Redesigning a minibinder against a halobacterial output domain protein

The target is a halobacterial output domain-containing protein from Natronococcus pandeyae.

Target sequence: MMSVKLRETADNKWYFTITEPPPSIAVIEAIVFVSDQDSLDMEPLAEVIDPDAIDQLLCCDDTVMVSFSWQKHGVEISGSDEIVISKKEYDRSDPVSADEDVA

Starting binder sequence: SEKYMKELYEKAKKFLSVKGVDLKNERILEILVRLIVSFLRRFNLSPDEVLSKMKVIKEGNIIYFIFDDIVLTLIEKEEN

Modelled complex:
């Protein structure tokens, strides 16, 4: 039973559609998918961010986005619709400078 | 404890007002207060310490609330 469906992958990013609320469960499943870990072996999400609070916030207004780091990945959650998982920057330290859109 | 939460809510409103942010959705403000409470417990900080470390940045229609590595982004709906 999956709360997310992979839509696209590109350059260390995985884009998921949330198919079943709540977003906090969807995030766990997305990270398990990307990292191929057993969820029982991962640090609890609650040690990073209050999962009940983010669920209520994201379900309250679909213009809300939450991002944080967990399990060595960047996590971005947009409303109750989409999750983007990104690999942390250590193996891609210079690709951002090639974009030059921020500096 | 109900009194404590009400006081924290008012502190958060004042904090946002000082930063020039007027959240139209009171439900979002209430949930922000709950996140602040979780940060108090996680980092063993007072409400004033959490609020002093929280950054608020407004770029056009986007408002960022930043604490540690956690970023909450609100995108204000536009007429466009």
């Amino acid at each position: 039973m999956m709360s997310v469906k992979l839509r696209e992958t590109a350059d260390n990013k995985w884009y998921f559609t949330i198919t079943e609320p709540p977003p906090s469960i969807a995030v766990i499943e997305a990270i398990v998918f990307v990292s191929d870990q057993d969820s029982l072996d991962m640090e609890p999400l609650a040690e990073v961010i209050d999962p009940d609070a983010i669920d209520q916030l994201l379900c309250c207004d679909d213009t809300v986005m939450v991002s944080f780091s967990w399990q060595k990945h960047g996590v971005e959650i947009s409303g109750s619709d989409e999750i983007v998982i990104s690999k942390k920057e250590y193996d891609r330290s210079d690709p951002v400078s090639a974009d030059e859109d921020v500096a | 404890s109900e009194k404590y939460m009400k006081e924290l809510y008012e502190k958060a409103k004042k904090f946002l007002s000082v930063k020039g942010v007027d959240l139209k959705n009171e439900r979002i403000l209430e949930i922000l207060v709950r996140l602040i409470v979780s940060f108090l417990r996680r980092f063993n900080l007072s409400p004033d310490e959490v609020l002093s470390k929280m950054k608020v940045i407004k770029e056009g229609n986007i408002i960022y609330f930043i604490f540690d590595d956690i970023v909450l982004t609100l995108i204000e709906k536009e007429e466009n």

All structures and binding outcomes described here come from computational prediction, and none has been measured.

Round 1 combines D69Y and I75H. The binder's Asp69, in a loop, hydrogen-bonds to the backbone of target Ser69, while Ile75, in the binder's third strand, pairs backbone to backbone with target Thr63. Together the mutations are predicted to diminish binding, so the starting design remains the parent sequence. Tyr69 lies against target Val48, Phe68 and Ser69 but loses the hydrogen bond. His75 still touches and bonds to Thr63, though without the strand pairing. The new packing may not repay these losses, but neither mutation can be blamed separately.

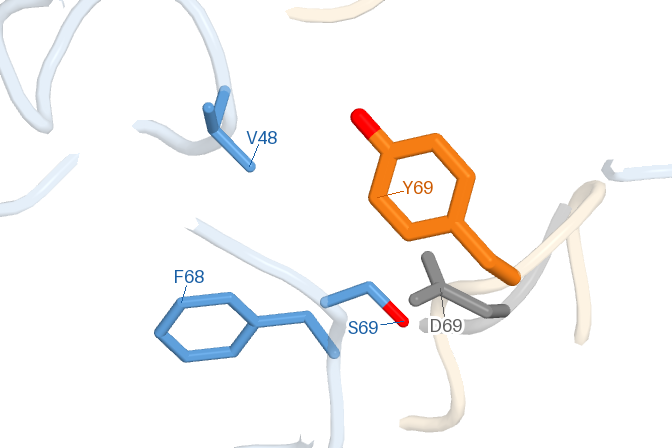
D69Y near target Val48, Phe68 and Ser69, with the old binder overlaid on the new pose, the old side chain gray, the new one orange and target residues blue. Only one of the repeated predictions is pictured each time, with dashes for its possible hydrogen bonds; the description keeps to bonds found in a majority of the models.

Round 2 introduces N25I and T73Y. The binder's loop residue Asn25 has no lasting contact with the target, whereas Thr73, in the third strand, pairs with the backbone of target Met65 and rests against that residue. This combination is predicted to diminish binding sharply and is discarded. The binder no longer settles into a reliable position, so no new contacts can be read. A large ring may crowd the paired strands, or isoleucine may disturb the loop.

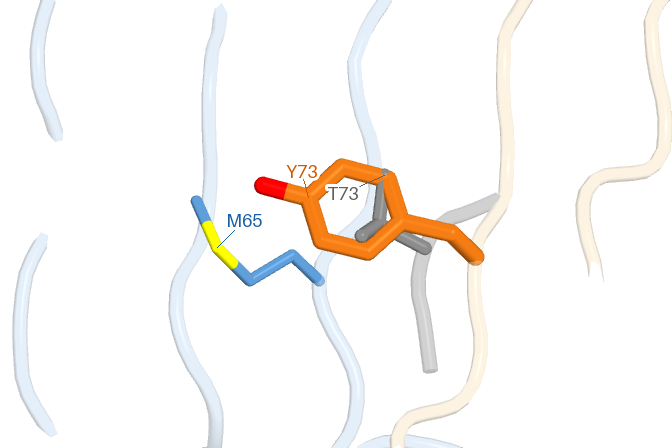
T73Y beside target Met65.

Round 3 tests I31A. Ile31, on the binder's second helix, sits against Ala53, Gln56 and Leu57 of a target helix. The mutation is predicted to boost binding, and it enters the parent sequence. Ala31 reaches the same target residues despite its smaller size. Nearby, binder Arg27 gains a backbone-mediated hydrogen bond with target Gln56 and binder Ile28 gains contact with target Cys60 and Asp62, although some contacts lapse, including the bond from binder Arg34 to Gln56. Alanine favors helices, and its lone methyl group probably lets the two helices fit together more comfortably.

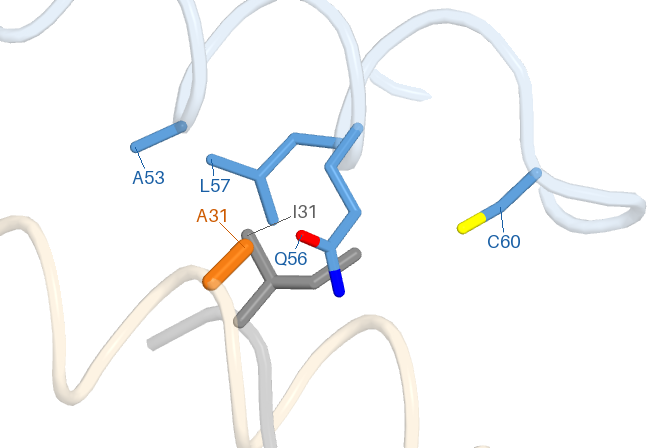
I31A among target Ala53, Gln56, Leu57 and Cys60.

Round 4 pairs D69W with T73W. In the parent sequence, Asp69 hydrogen-bonds to both the backbone and side chain of target Ser69, and Thr73 pairs with target Met65. The two tryptophans are predicted to diminish binding greatly, and neither is kept. Trp73 retains the pairing and leans on Met65, but Trp69 only grazes the target. The whole binder shifts, losing the salt bridge from its Arg34 to target Asp50 and the packing of its Arg42 on target Val48. One or both rings may be too large for the original arrangement.

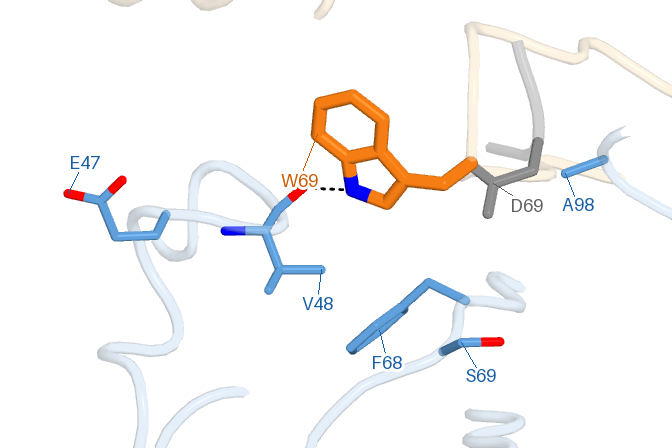
D69W with target Glu47, Val48, Phe68 and Ser69.

Round 5 makes the mutation A31N, replacing the binder's small contact with target Ala53, Gln56 and Leu57. Predicted binding is essentially unchanged, and Ala31 stays. Asn31 touches Gln56 and Leu57 but not Ala53. Binder Arg27 and Glu30 lose their hydrogen bonds with Gln56, while binder Leu35 gains contact with Leu57. The interface seems able to adjust to a compact polar side chain here.

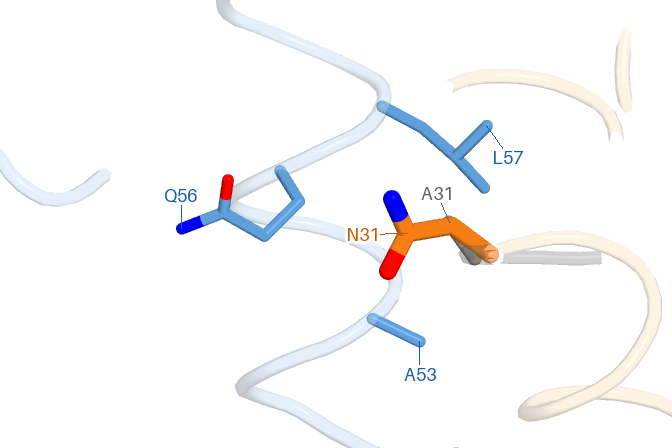
A31N facing target Ala53, Gln56 and Leu57.

Round 6 tries A31L at the same binder position, where alanine meets target Ala53, Gln56 and Leu57. Leucine is predicted to diminish binding severely and is rejected. Like asparagine, it touches only Gln56 and Leu57 and costs binder Arg27 its hydrogen bond. It also takes binder Ile28 off target Leu57 and Cys60. Leucine's forked end is bulkier than asparagine's flat amide and may wedge the helices apart, a reminder that a hydrophobic residue must also fit the available space.

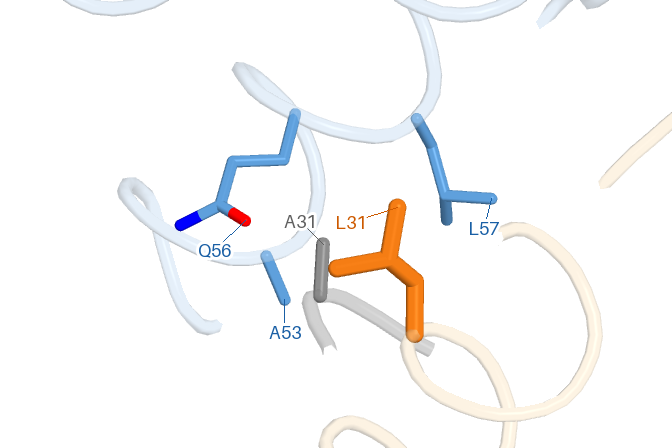
A31L facing target Ala53, Gln56 and Leu57.

Round 7 changes the binder's second helix with I28L and L35M. Ile28 contacts target Leu57, Cys60 and Asp62, and Leu35 contacts target Ile49, Asp50 and Ala53. The pair is predicted to diminish binding, leaving the parent sequence as it was. Leu28 holds Leu57 but exchanges its other partners for target Asp61, and Met35 loses Asp50. Binder Lys77 gains a salt bridge to Asp62 as binder Leu74 and Ile75 lose packing. The original shapes probably fit better, although the two effects cannot be separated.

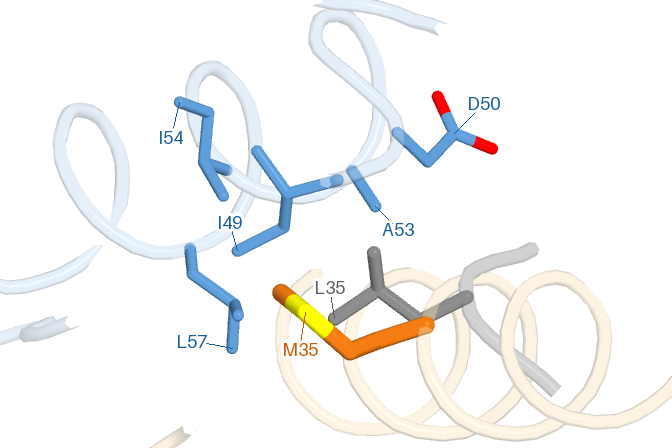
L35M near target Ile49, Asp50, Ala53, Ile54 and Leu57.

Round 8 examines E30L. Glu30, also on the binder's second helix, hydrogen-bonds to target Gln56. The prediction shows no appreciable change in binding, and glutamate is retained. Leu30 makes no persistent target contact. The lost bond apparently contributes little, as is common where water can satisfy the same polar groups.

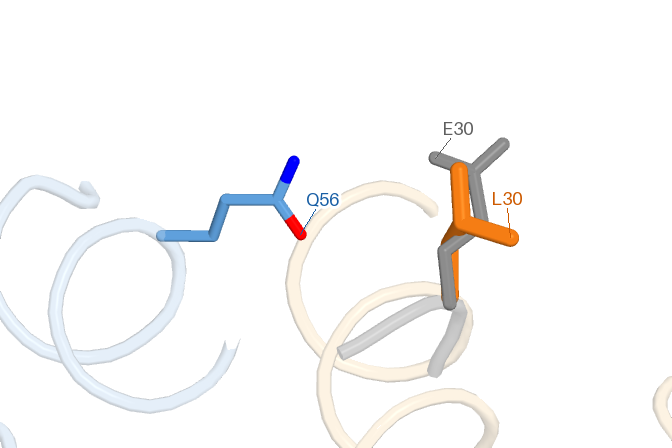
E30L beside target Gln56.

Round 9 tests D69N in the binder loop, where aspartate hydrogen-bonds to target Ser69. This mutation is predicted to diminish binding and is not carried forward. Asn69 merely brushes target Ser67, Phe68 and Ser69, and some contacts of the binder's second helix also lapse. Because asparagine is nearly the size of aspartate, the likely cause is chemical: the charged carboxylate is a stronger hydrogen-bond acceptor than the neutral amide.

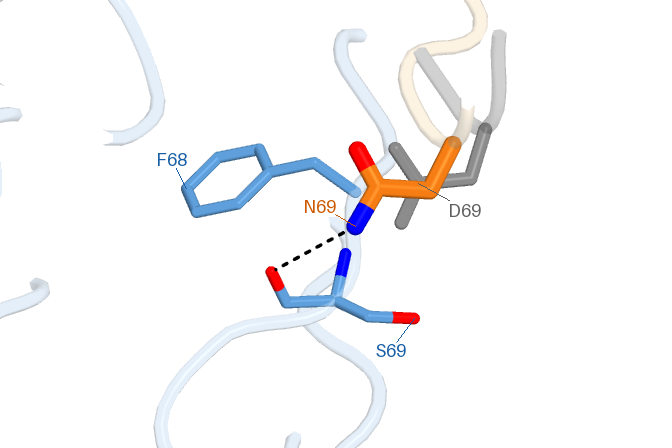
D69N near target Phe68 and Ser69.

Round 10 introduces L40A. Leu40 belongs to the binder's second helix and makes no regular contact with the target. The mutation is predicted to boost binding and joins I31A in the parent sequence. Ala40 also stays clear of the target, and binder Asp69 loses its bond to the backbone of target Ser69 while keeping the one to its side chain. The contacts do not explain the gain, which may arise within the binder's own fold.

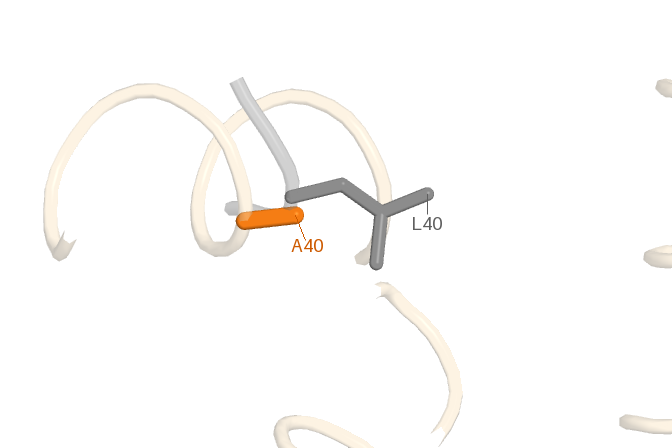
L40A, with no target residue near enough to be drawn.

Round 11 combines R27F and R34I on the binder's second helix. Arg27 packs against target Gln56 and shares a backbone-mediated hydrogen bond with it, while Arg34 forms salt bridges with target Asp50 and Asp52. Replacing both arginines is predicted to diminish binding, so both remain. Phe27 just skims target Cys60, and Ile34 rests on target Ala53. Removing positive charge opposite an acidic surface is a plausible cause, though neither mutation is tested alone.

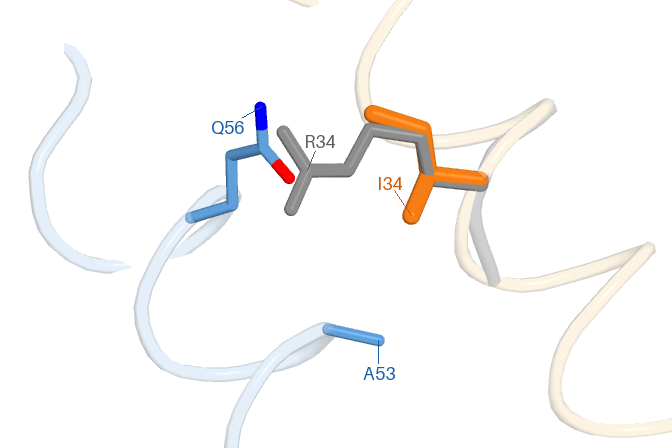
R34I near target Ala53 and Gln56, with the old binder overlaid on the new pose.

Round 12 brings together A31V and E76M. Binder Ala31 contacts target Ala53, Gln56 and Leu57, and Glu76, in a binder loop, lies close to the similarly charged target Asp62. These mutations are predicted to diminish binding and are dropped. Met76 removes the charge repulsion but scarcely reaches Asp62. Val31 keeps alanine's partners, yet binder Arg27 and Glu30 lose their bonds to Gln56, and binder Arg34 loses its salt bridge to target Asp52. Crowding by valine would agree with the isoleucine and leucine results, but Met76 may share responsibility.

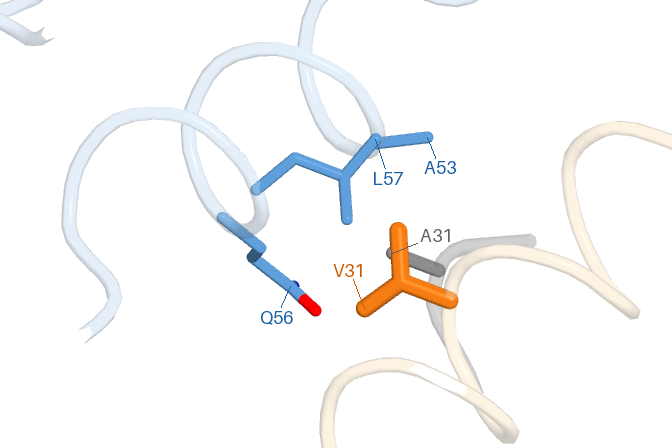
A31V against target Ala53, Gln56 and Leu57.

Round 13 applies R41K and I70V. Arg41, on the binder's second helix, has no stable target contact, and Ile70, in its third strand, lightly touches target Val48, Ile49, Ser67 and Phe68. Binding is predicted to stay about level, and the parent sequence stands. Lys41 makes no lasting contact either, while Val70 loses only the faint touch on Val48. Both mutations preserve the chemistry of loosely engaged positions, which probably explains the tolerance.

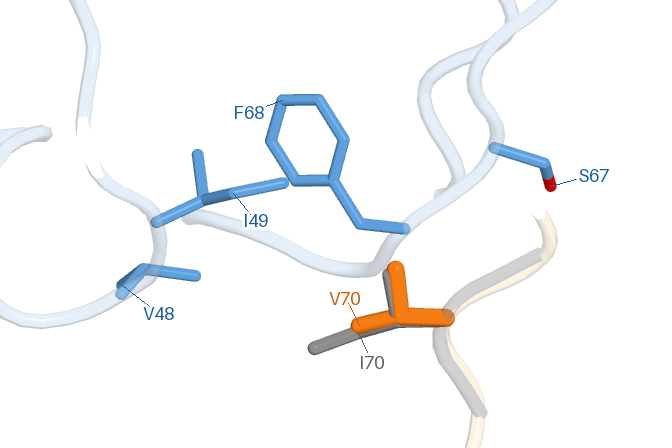
I70V near target Val48, Ile49, Ser67 and Phe68.

Round 14 takes I70V alone, shortening the binder side chain that grazes target Val48, Ile49, Ser67 and Phe68. Again predicted binding hardly moves, and Ile70 is kept. Val70 stays in light contact with all but Val48, and binder Asp69 regains its bond to the backbone of target Ser69. Isoleucine's extra carbon evidently matters little, and by comparison with round 13, R41K also appears neutral.

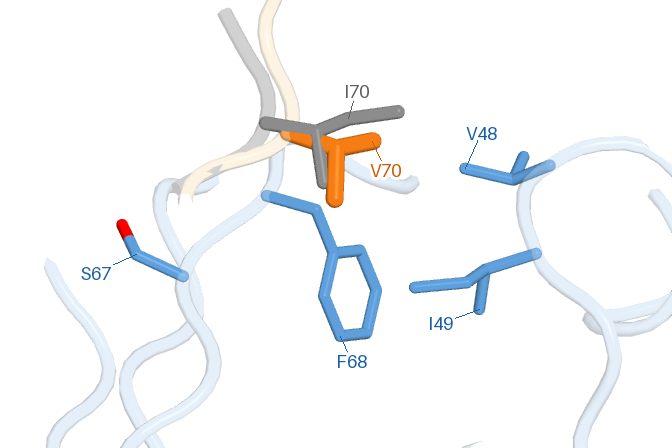
I70V on its own, with target Val48, Ile49, Ser67 and Phe68.

Round 15 alters the binder's third strand with L72I and T73I. Leu72 packs against target Leu57 and Val66, and Thr73 pairs with the backbone of target Met65. The double mutation is predicted to boost binding and becomes part of the parent sequence. Both isoleucines keep their predecessors' contacts, so no new interaction accounts for the gain. Isoleucine branches at its beta carbon and suits extended strands, so it may steady this pairing, but the credit belongs to the two mutations jointly.

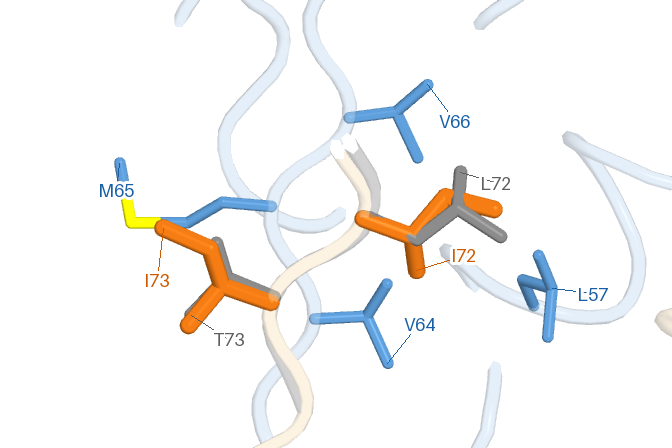
L72I and T73I alongside target Leu57, Val64, Met65 and Val66.

Round 16 tests D69F, replacing the binder aspartate that hydrogen-bonds to target Ser69. Phenylalanine is predicted to diminish binding, and Asp69 remains. The ring lies against target Phe68 and Ser69 but cannot preserve the hydrogen bond. Every replacement tried here removes both that bond and the negative charge, suggesting that aromatic packing is a poor substitute for the carboxylate.

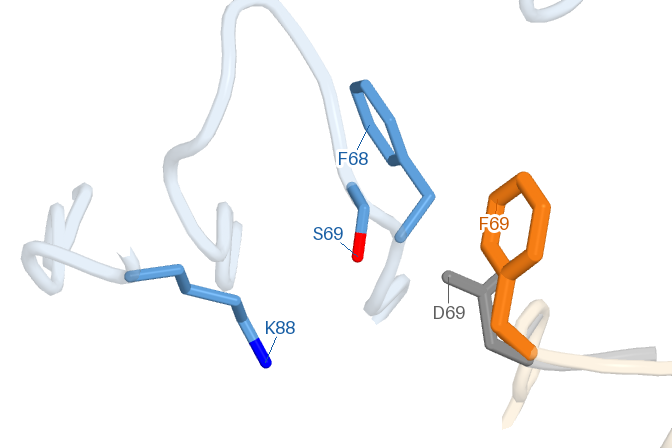
D69F near target Phe68, Ser69 and Lys88.

The best design is the one from round 15, carrying I31A, L40A, L72I and T73I. It is predicted to bind far better than the starting design, and its interface is modelled with confidence.

Final binder sequence: SEKYMKELYEKAKKFLSVKGVDLKNERILEALVRLIVSFARRFNLSPDEVLSKMKVIKEGNIIYFIFDDIVIILIEKEEN

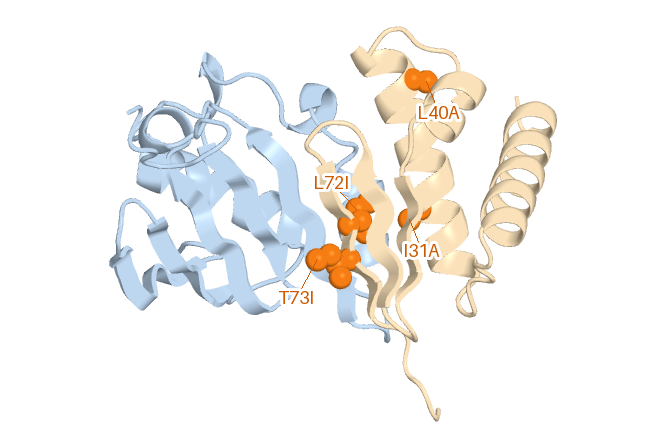
The final complex, with the target pale blue, the binder pale orange and the side chains that differ from the start shown as orange spheres.

For this target, the predictions favor a binder that lays a helix against the surface from Val48 to Leu57 and pairs a strand with Thr63, Met65 and Ser67. On the binder helix, position 31 does best with alanine and tolerates asparagine, while bulky hydrophobic residues are best avoided. Ile28 and Leu35 supply the flanking hydrophobic packing, and Arg42 hydrogen-bonds to the backbone of target Val48. Binder Arg27 and Arg34 are better left in place than both made hydrophobic, although the Arg34 salt bridges are not persistent features of the final model. Away from the interface, alanine is preferred to leucine at binder position 40.

On the binder strand, Val71, Ile73 and Ile75 carry the backbone pairing, and Ile72 packs against target Leu57 and Val66. The predictions favor isoleucines at 72 and 73 together and caution against large aromatics at 73, though these were tried only alongside other mutations. Binder position 69 favors aspartate, bonded to target Ser69, over asparagine or an aromatic ring. Binder positions 30, 41 and 70 tolerate the replacements tried, with no predicted gain.